The target was the bacterial protein ApaG.

Target sequence: MAADHEYSATTRSIMVAVRPFYVDDQSSPEDGQFVFAYRIRIENHGDETVQLRARHWRIIDGLGRLQEVRGAGVVGEQPVLAPGESFEYTSGAPLTTPSGIMGGSYQMESAGGETFEVQIPTFSLDSPHATHTIN

Starting minibinder sequence: MSRAERLAARVERKIDRIENEGLTTAEAAKTLAEGWMLFFLFLFDVRANHPGSRRLNRALKRLVRALFPLQREVHRRKEEEANQ

Predicted complex (target, then binder):
């Protein structure tokens, strides 16, 4: 599907893939309410078991305002990924503009206790309302 | 009652709390975070298990309409505190 774009990035053999989409039936453009969702897949292609401990999101809306979100885990979990394992989840981002940009990182912990950051690919949040408000 | 009805009731209670006057900044921020988490969990449950339910989709829409003003208010209060 042409609108079903996937973004990806790999850090220390941990691949992060993101598929964003607009949630039309829960958005209210006339009230400045735009709901986006994204599906994330994390794959461990490395030789070490890692555990996702925390997330850090940077969100830039259509007015250029930066919002940062930090928290333990994802969707209430801190998944452990052995070599070759993957984890997938879906979540979302509410905006007051019809478009935006998201990116960030996960904090991972290796079996030896080292912590490191895995990059989340920067991706756009697009709705049908952003490209048609040029006045 | 059904799972869908229990989720709808949780949504209604969250809306009622959001609309209750007198929330401190800390209470409002916590309520906002819990509200968005509930919204996305419920959204995906409705889409997977009850895709045609107008009642459940209306409940979700009401929650969104309550959460956005709360979010604006929390952001406003935090900006004021940061500028002190």

All structures and effects on binding were computed rather than measured.

## Mutant 1: L43V

The sequence containing L43V was predicted to bind more loosely than the starting design, which remained the baseline. At this site on binder helix 2, both leucine and valine lay against target Q26, so the contacts alone did not explain the loss.

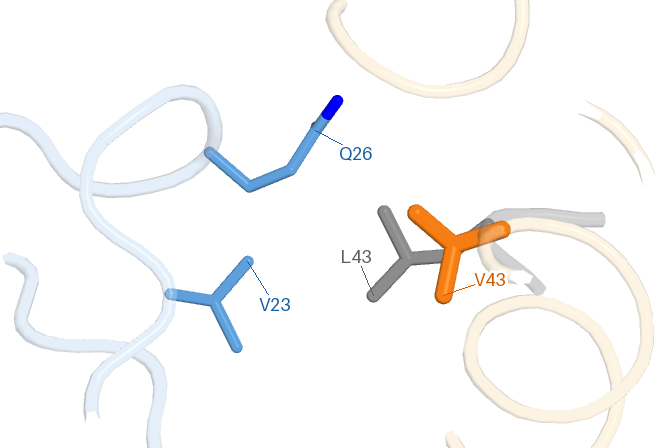
L43V near target V23 and Q26, with the old side chain gray, the new one orange and target residues blue. In every panel, a dashed line is a polar contact in that particular model; the text goes by what most predictions agree on, which may be fewer bonds.

## Mutant 2: F40A

F40A seemed to diminish predicted affinity greatly. The helix 2 phenylalanine had covered target V35, G92 and P94; with alanine, the binder could not be placed reliably. A methyl group probably could not fill the space that the ring had occupied over this nonpolar surface.

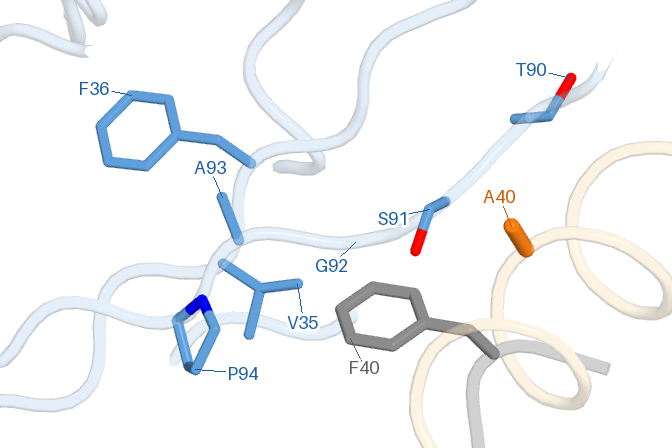
F40A with target V35, G92 and P94.

## Mutant 3: Q71K/H75Q

Once Q71K/H75Q was in the sequence, predicted affinity was higher, and this mutant became the baseline. On helix 3, Q71 had only grazed target P94. Lysine lay along target P94, L95 and T96, and hydrogen-bonded to target Q67 and the P94 backbone. Binder Q75 met target R65, whereas histidine had lacked a steady partner.

Binder R72 also gained contact with target T96 and hydrogen bonds to the target backbone at D31 and G32. Lysine's reach may have helped, but neither mutation was tested alone.

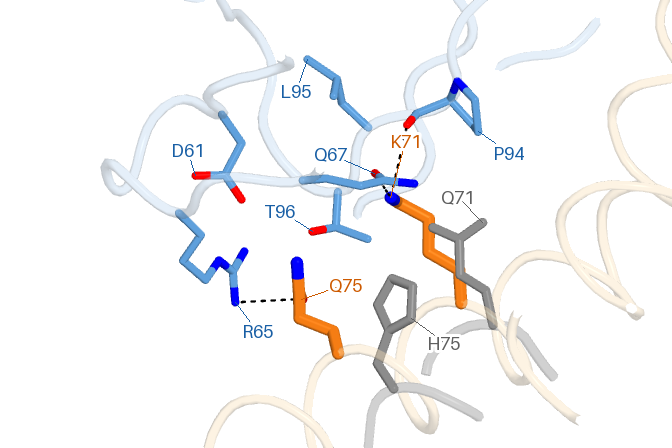
Q71K/H75Q with target R65, Q67, P94, L95 and T96.

## Mutant 4: W36V/L43H

Against the baseline, W36V/L43H was computed to bind far more weakly. On helix 2, W36 had rested on target P94 and L43 on target Q26, but the mutant had no dependable binding geometry. Aromatic rings stack well on proline, so losing tryptophan was a plausible cause, although histidine may have contributed.

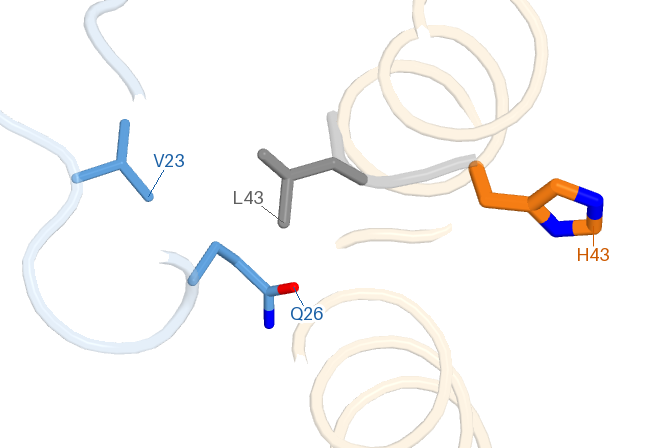
L43H near target V23 and Q26, overlaid on the baseline pose.

## Mutant 5: N20D/Q75R

According to the prediction, N20D/Q75R bound worse than the baseline. Position 20, on helix 1, had no lasting target contact in either form. At position 75, arginine replaced a neutral neighbor of target R65 with a like charge, suggesting repulsion. Binder K71 also lost its packing against target P94 and L95, and binder R72 its bond to the target D31 backbone.

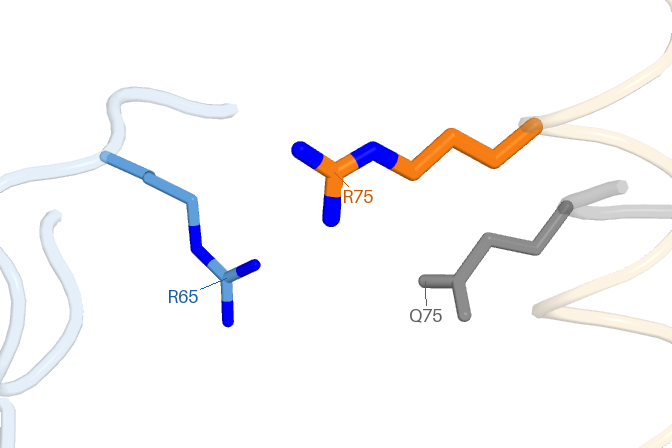
Q75R beside target R65, with the old binder overlaid on the new pose.

## Mutant 6: F39Q/K71R

When F39Q/K71R was introduced, the predicted verdict for binding was severe impairment. F39, on helix 2, had touched target Q26, while binder K71 had engaged target Q67 and P94 through T96. No trustworthy complex emerged, and the effects of the lost ring and the bulkier charged group could not be separated.

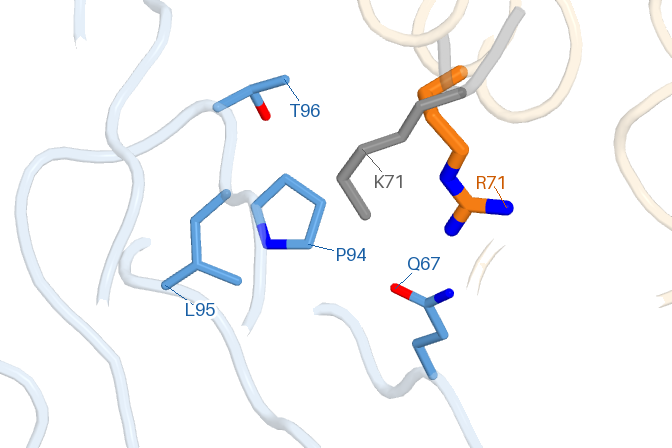
K71R with target Q67, P94, L95 and T96.

## Mutant 7: W36M/F40L

The sequence containing W36M/F40L was predicted to bind much more loosely, and its placement was uncertain. Binder W36 had contacted target P94, and binder F40 had spanned target V35, S91, G92 and A93. Both replacements were hydrophobic, suggesting that ring shape or size mattered at one or both sites.

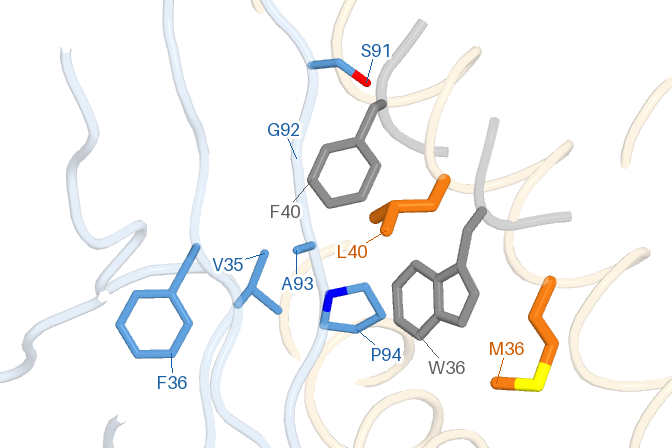
W36M/F40L near target V35, G92 and P94, overlaid on the baseline pose.

## Mutant 8: W36L/F68S

W36L/F68S appeared to diminish computed affinity sharply, leaving no reliable pose. F68, on helix 3, had nestled among target Q33, V35, P94 and T96, sharing the proline with binder W36. Removing both rings probably uncovered much of this patch, though their separate contributions were unknown.

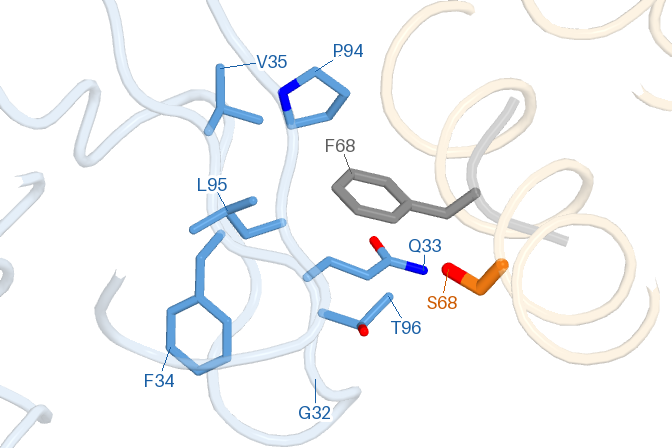
F68S near target Q33, V35, P94 and T96, overlaid on the baseline pose.

## Mutant 9: F44T/K61Y

With F44T/K61Y in place, expected affinity was much lower, and the binder found no convincing position. F44, on helix 2, had contacted target F21, A37 and T90. K61, on helix 3, had hydrogen-bonded to target S28 and the S27 backbone. Lost nonpolar packing, lost hydrogen bonds or both could have been responsible.

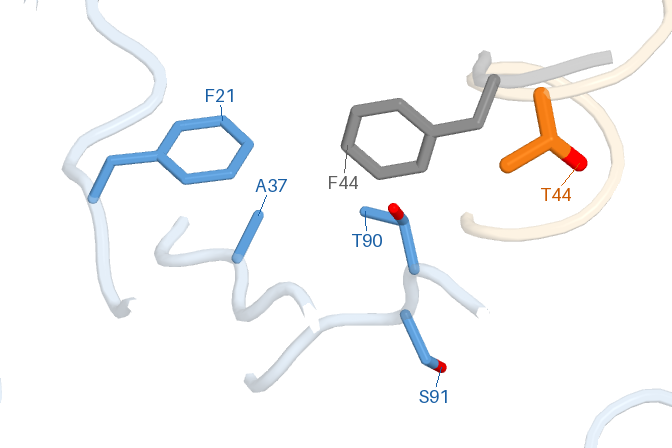
F44T near target F21, A37 and T90, overlaid on the baseline pose.

## Mutant 10: W36M/K71T

Compared with the baseline, W36M/K71T gave far weaker modelled binding and no credible pose. Both original residues had touched target P94. Methionine lacked tryptophan's flat face, and threonine was probably too short to reproduce lysine's hydrogen bonds, so either could have hurt.

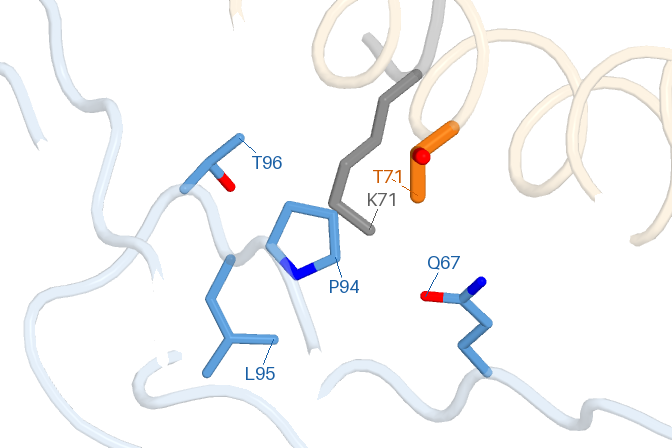
K71T with target Q67, P94, L95 and T96.

## Mutant 11: A66Q/R72K

The prediction had A66Q/R72K binding worse than the baseline. Position 66, on helix 3, made no persistent target contact before or after. Binder K72 still touched target T96 but lacked arginine's hydrogen bonds to the target D31 and G32 backbone, and binder K71 lost contact with target L95. Arginine's broad head, with several hydrogen-bond donors, likely suited this loop better.

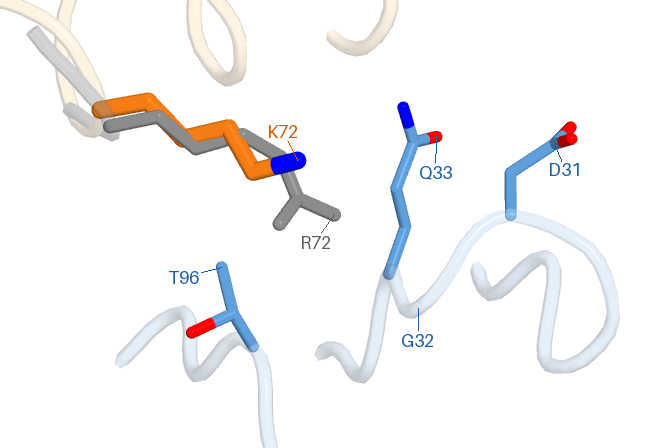
R72K with target D31, G32 and T96.

## Mutant 12: K71M

When K71M was introduced, the computed verdict for binding was improvement, and this mutant became the baseline. Methionine kept contact with target P94 but gave up lysine's hydrogen bonds and other packing. Binder W36 now hydrogen-bonded to target Q67 and touched target I59 and V69. Meanwhile, binder F39 and L43 left target Q26, and binder F40 left target S91.

A flexible, uncharged chain may have been cheaper to bury here: hydrogen bonds do not always repay the cost of stripping water from a charge.

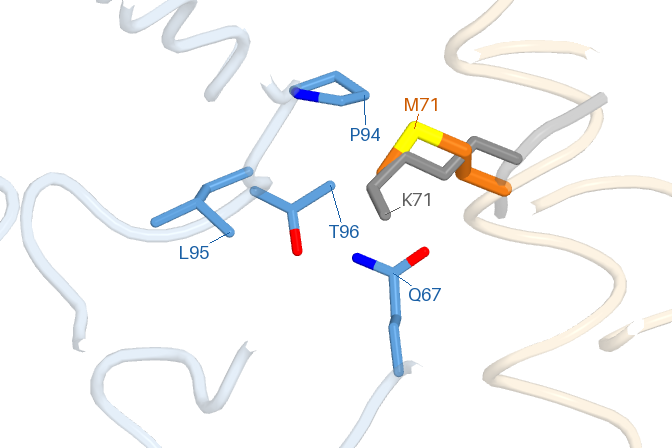
K71M with target Q67, P94, L95 and T96.

## Mutant 13: L60V/M71V

The sequence containing L60V/M71V was modelled as binding far more loosely. On helix 3, position 60 lost its faint contact with target Q26, and position 71 exchanged packing against target P94 for a glancing touch on target T96. The binder shifted: its W36 left target I59, Q67 and V69, while its F40, L43 and F44 gained target S91, Q26 and F21, respectively. Valine's short reach and poor fit to helices could have mattered at either site.

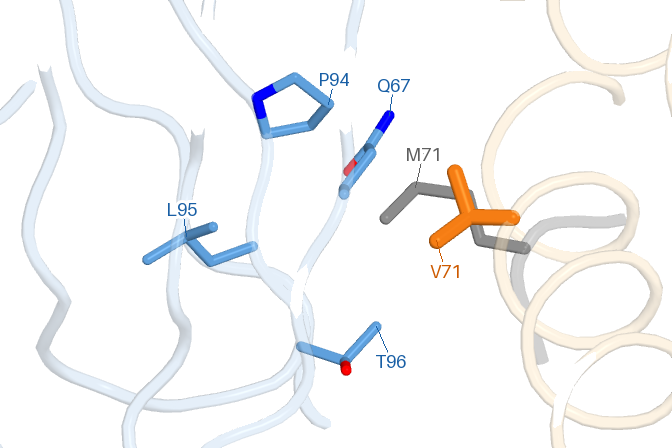
M71V with target P94 and T96.

## Mutant 14: R47H

R47H seemed to diminish predicted affinity. The helix 2 arginine had formed a salt bridge with target D25, whereas histidine found no regular partner. The pose moved, separating binder W36 from target I59, Q67 and V69, and bringing binder F39 and L43 to target Q26 and binder F40 to target A93. Shorter and mostly neutral, histidine presumably could not replace the charge pairing.

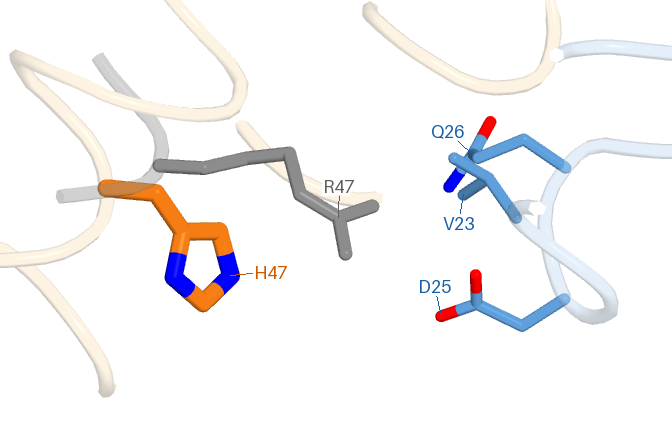
R47H with target V23, D25 and Q26.

## Mutant 15: A26E/M37E

Once A26E/M37E was in the sequence, predicted affinity was much higher, and both helix 2 mutations joined the baseline. Binder position 26 had no stable target contact as either residue. Binder M37 had lain against target W57 and V69; glutamate instead formed a salt bridge with target R55. That pairing was the likeliest source of the gain, although M37E was not tested alone.

Binder F40 gained target S91 and A93, and binder L43 regained target Q26. Binder W36 lost target I59, Q67 and V69, suggesting that those contacts were dispensable.

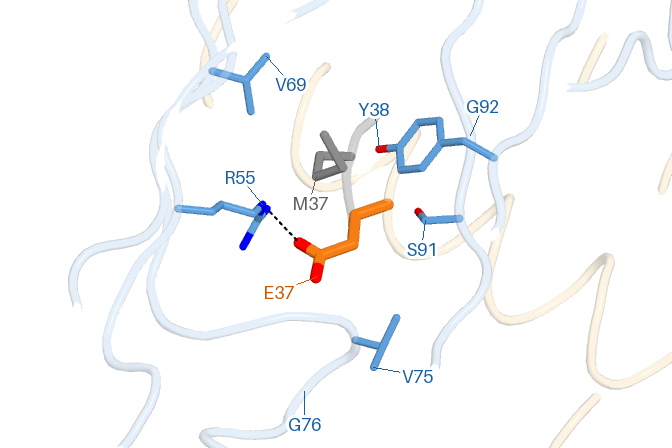
M37E with target R55, V69 and V75.

## Mutant 16: W36F/E37D

Relative to the baseline, W36F/E37D was predicted to bind far more weakly. Phenylalanine still rested on target P94, but aspartate scarcely reached target R55, and binder L41 lost contact with target V75. Shortening the acid by one carbon apparently broke the salt bridge, though the smaller ring may also have carried a cost.

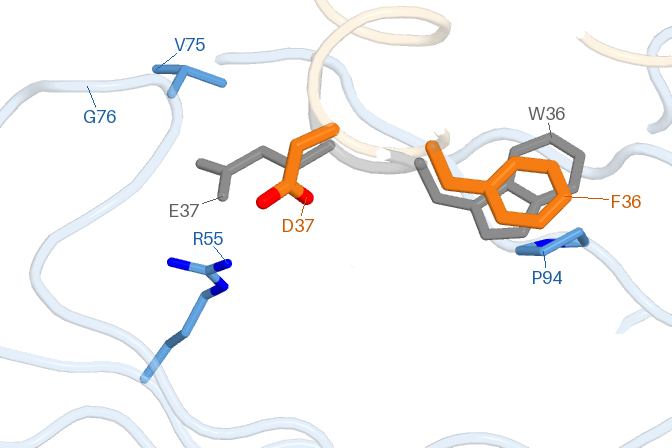
W36F/E37D with target R55, V75 and P94.

## Mutant 17: R72G/Q75M

According to the prediction, R72G/Q75M bound much worse than the baseline. Glycine lost arginine's packing against target T96 and its bonds to the target D31 and G32 backbone. Methionine traded glutamine's hydrogen bond to target T96 for contact with target R65. The lost polar contacts offered one explanation, and glycine's tendency to destabilize helices another.

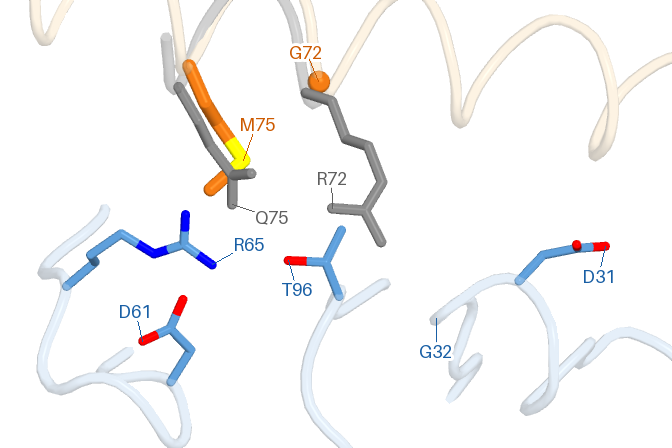
R72G/Q75M with target D31, G32, R65 and T96.

## Mutant 18: L60M/F68L

With L60M/F68L introduced, the modelled verdict for binding was a large impairment. Position 60 lost its marginal contact with target Q26. Leucine at 68 retained target Q33 but no longer reached target V35, P94 or T96, and the salt bridge between binder R47 and target D25 disappeared. The missing ring seemed the likelier cause, without being isolated.

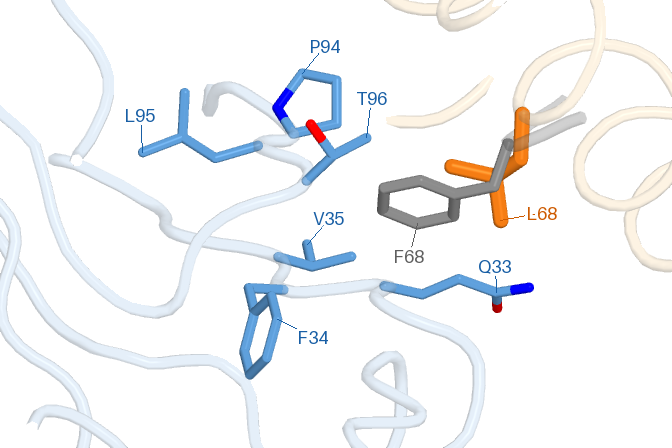
F68L with target Q33, V35, P94 and T96.

## The resulting design and what ApaG favored

The best design was mutant 15, which carried A26E/M37E/Q71M/H75Q relative to the start and was predicted to bind far better, with a confidently modelled interface.

Final sequence: MSRAERLAARVERKIDRIENEGLTTEEAAKTLAEGWELFFLFLFDVRANHPGSRRLNRALKRLVRALFPLMREVQRRKEEEANQ

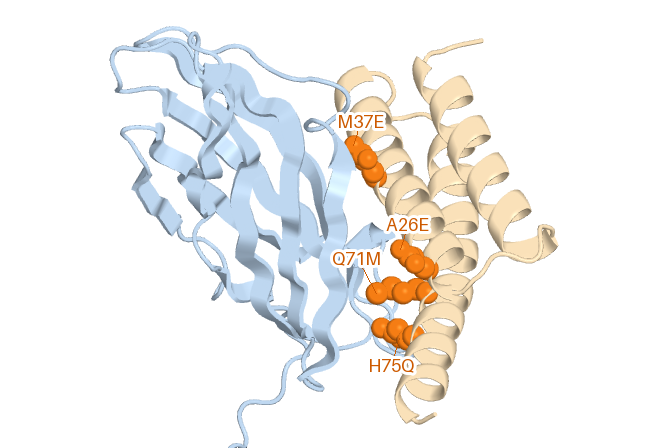
The final complex, with ApaG pale blue, the binder pale orange and side chains that differ from the start as orange spheres.

The predictions favored an aromatic core laid across ApaG's strands: binder W36, F40 and F68 around target P94, and binder F44 against target F21, A37, T90 and S91. Only F40 was tested alone; evidence for the others came from paired mutations. Beside this core, the binder fared better with leucine than valine at 43, and with methionine than lysine at 71.

Around the edge, the predictions favored long polar side chains that reached complementary partners: glutamate at binder position 37 for target R55, arginine at 47 for target D25, arginine at 72 for the target D31 and G32 backbone, and neutral glutamine at 75 near target T96. Binder E79 also paired with target R65, but was never varied.

The changes to avoid, by these predictions, were shrinking the core rings or replacing them with aliphatic chains, shortening the salt-bridging side chains, and placing a positive charge beside target R65.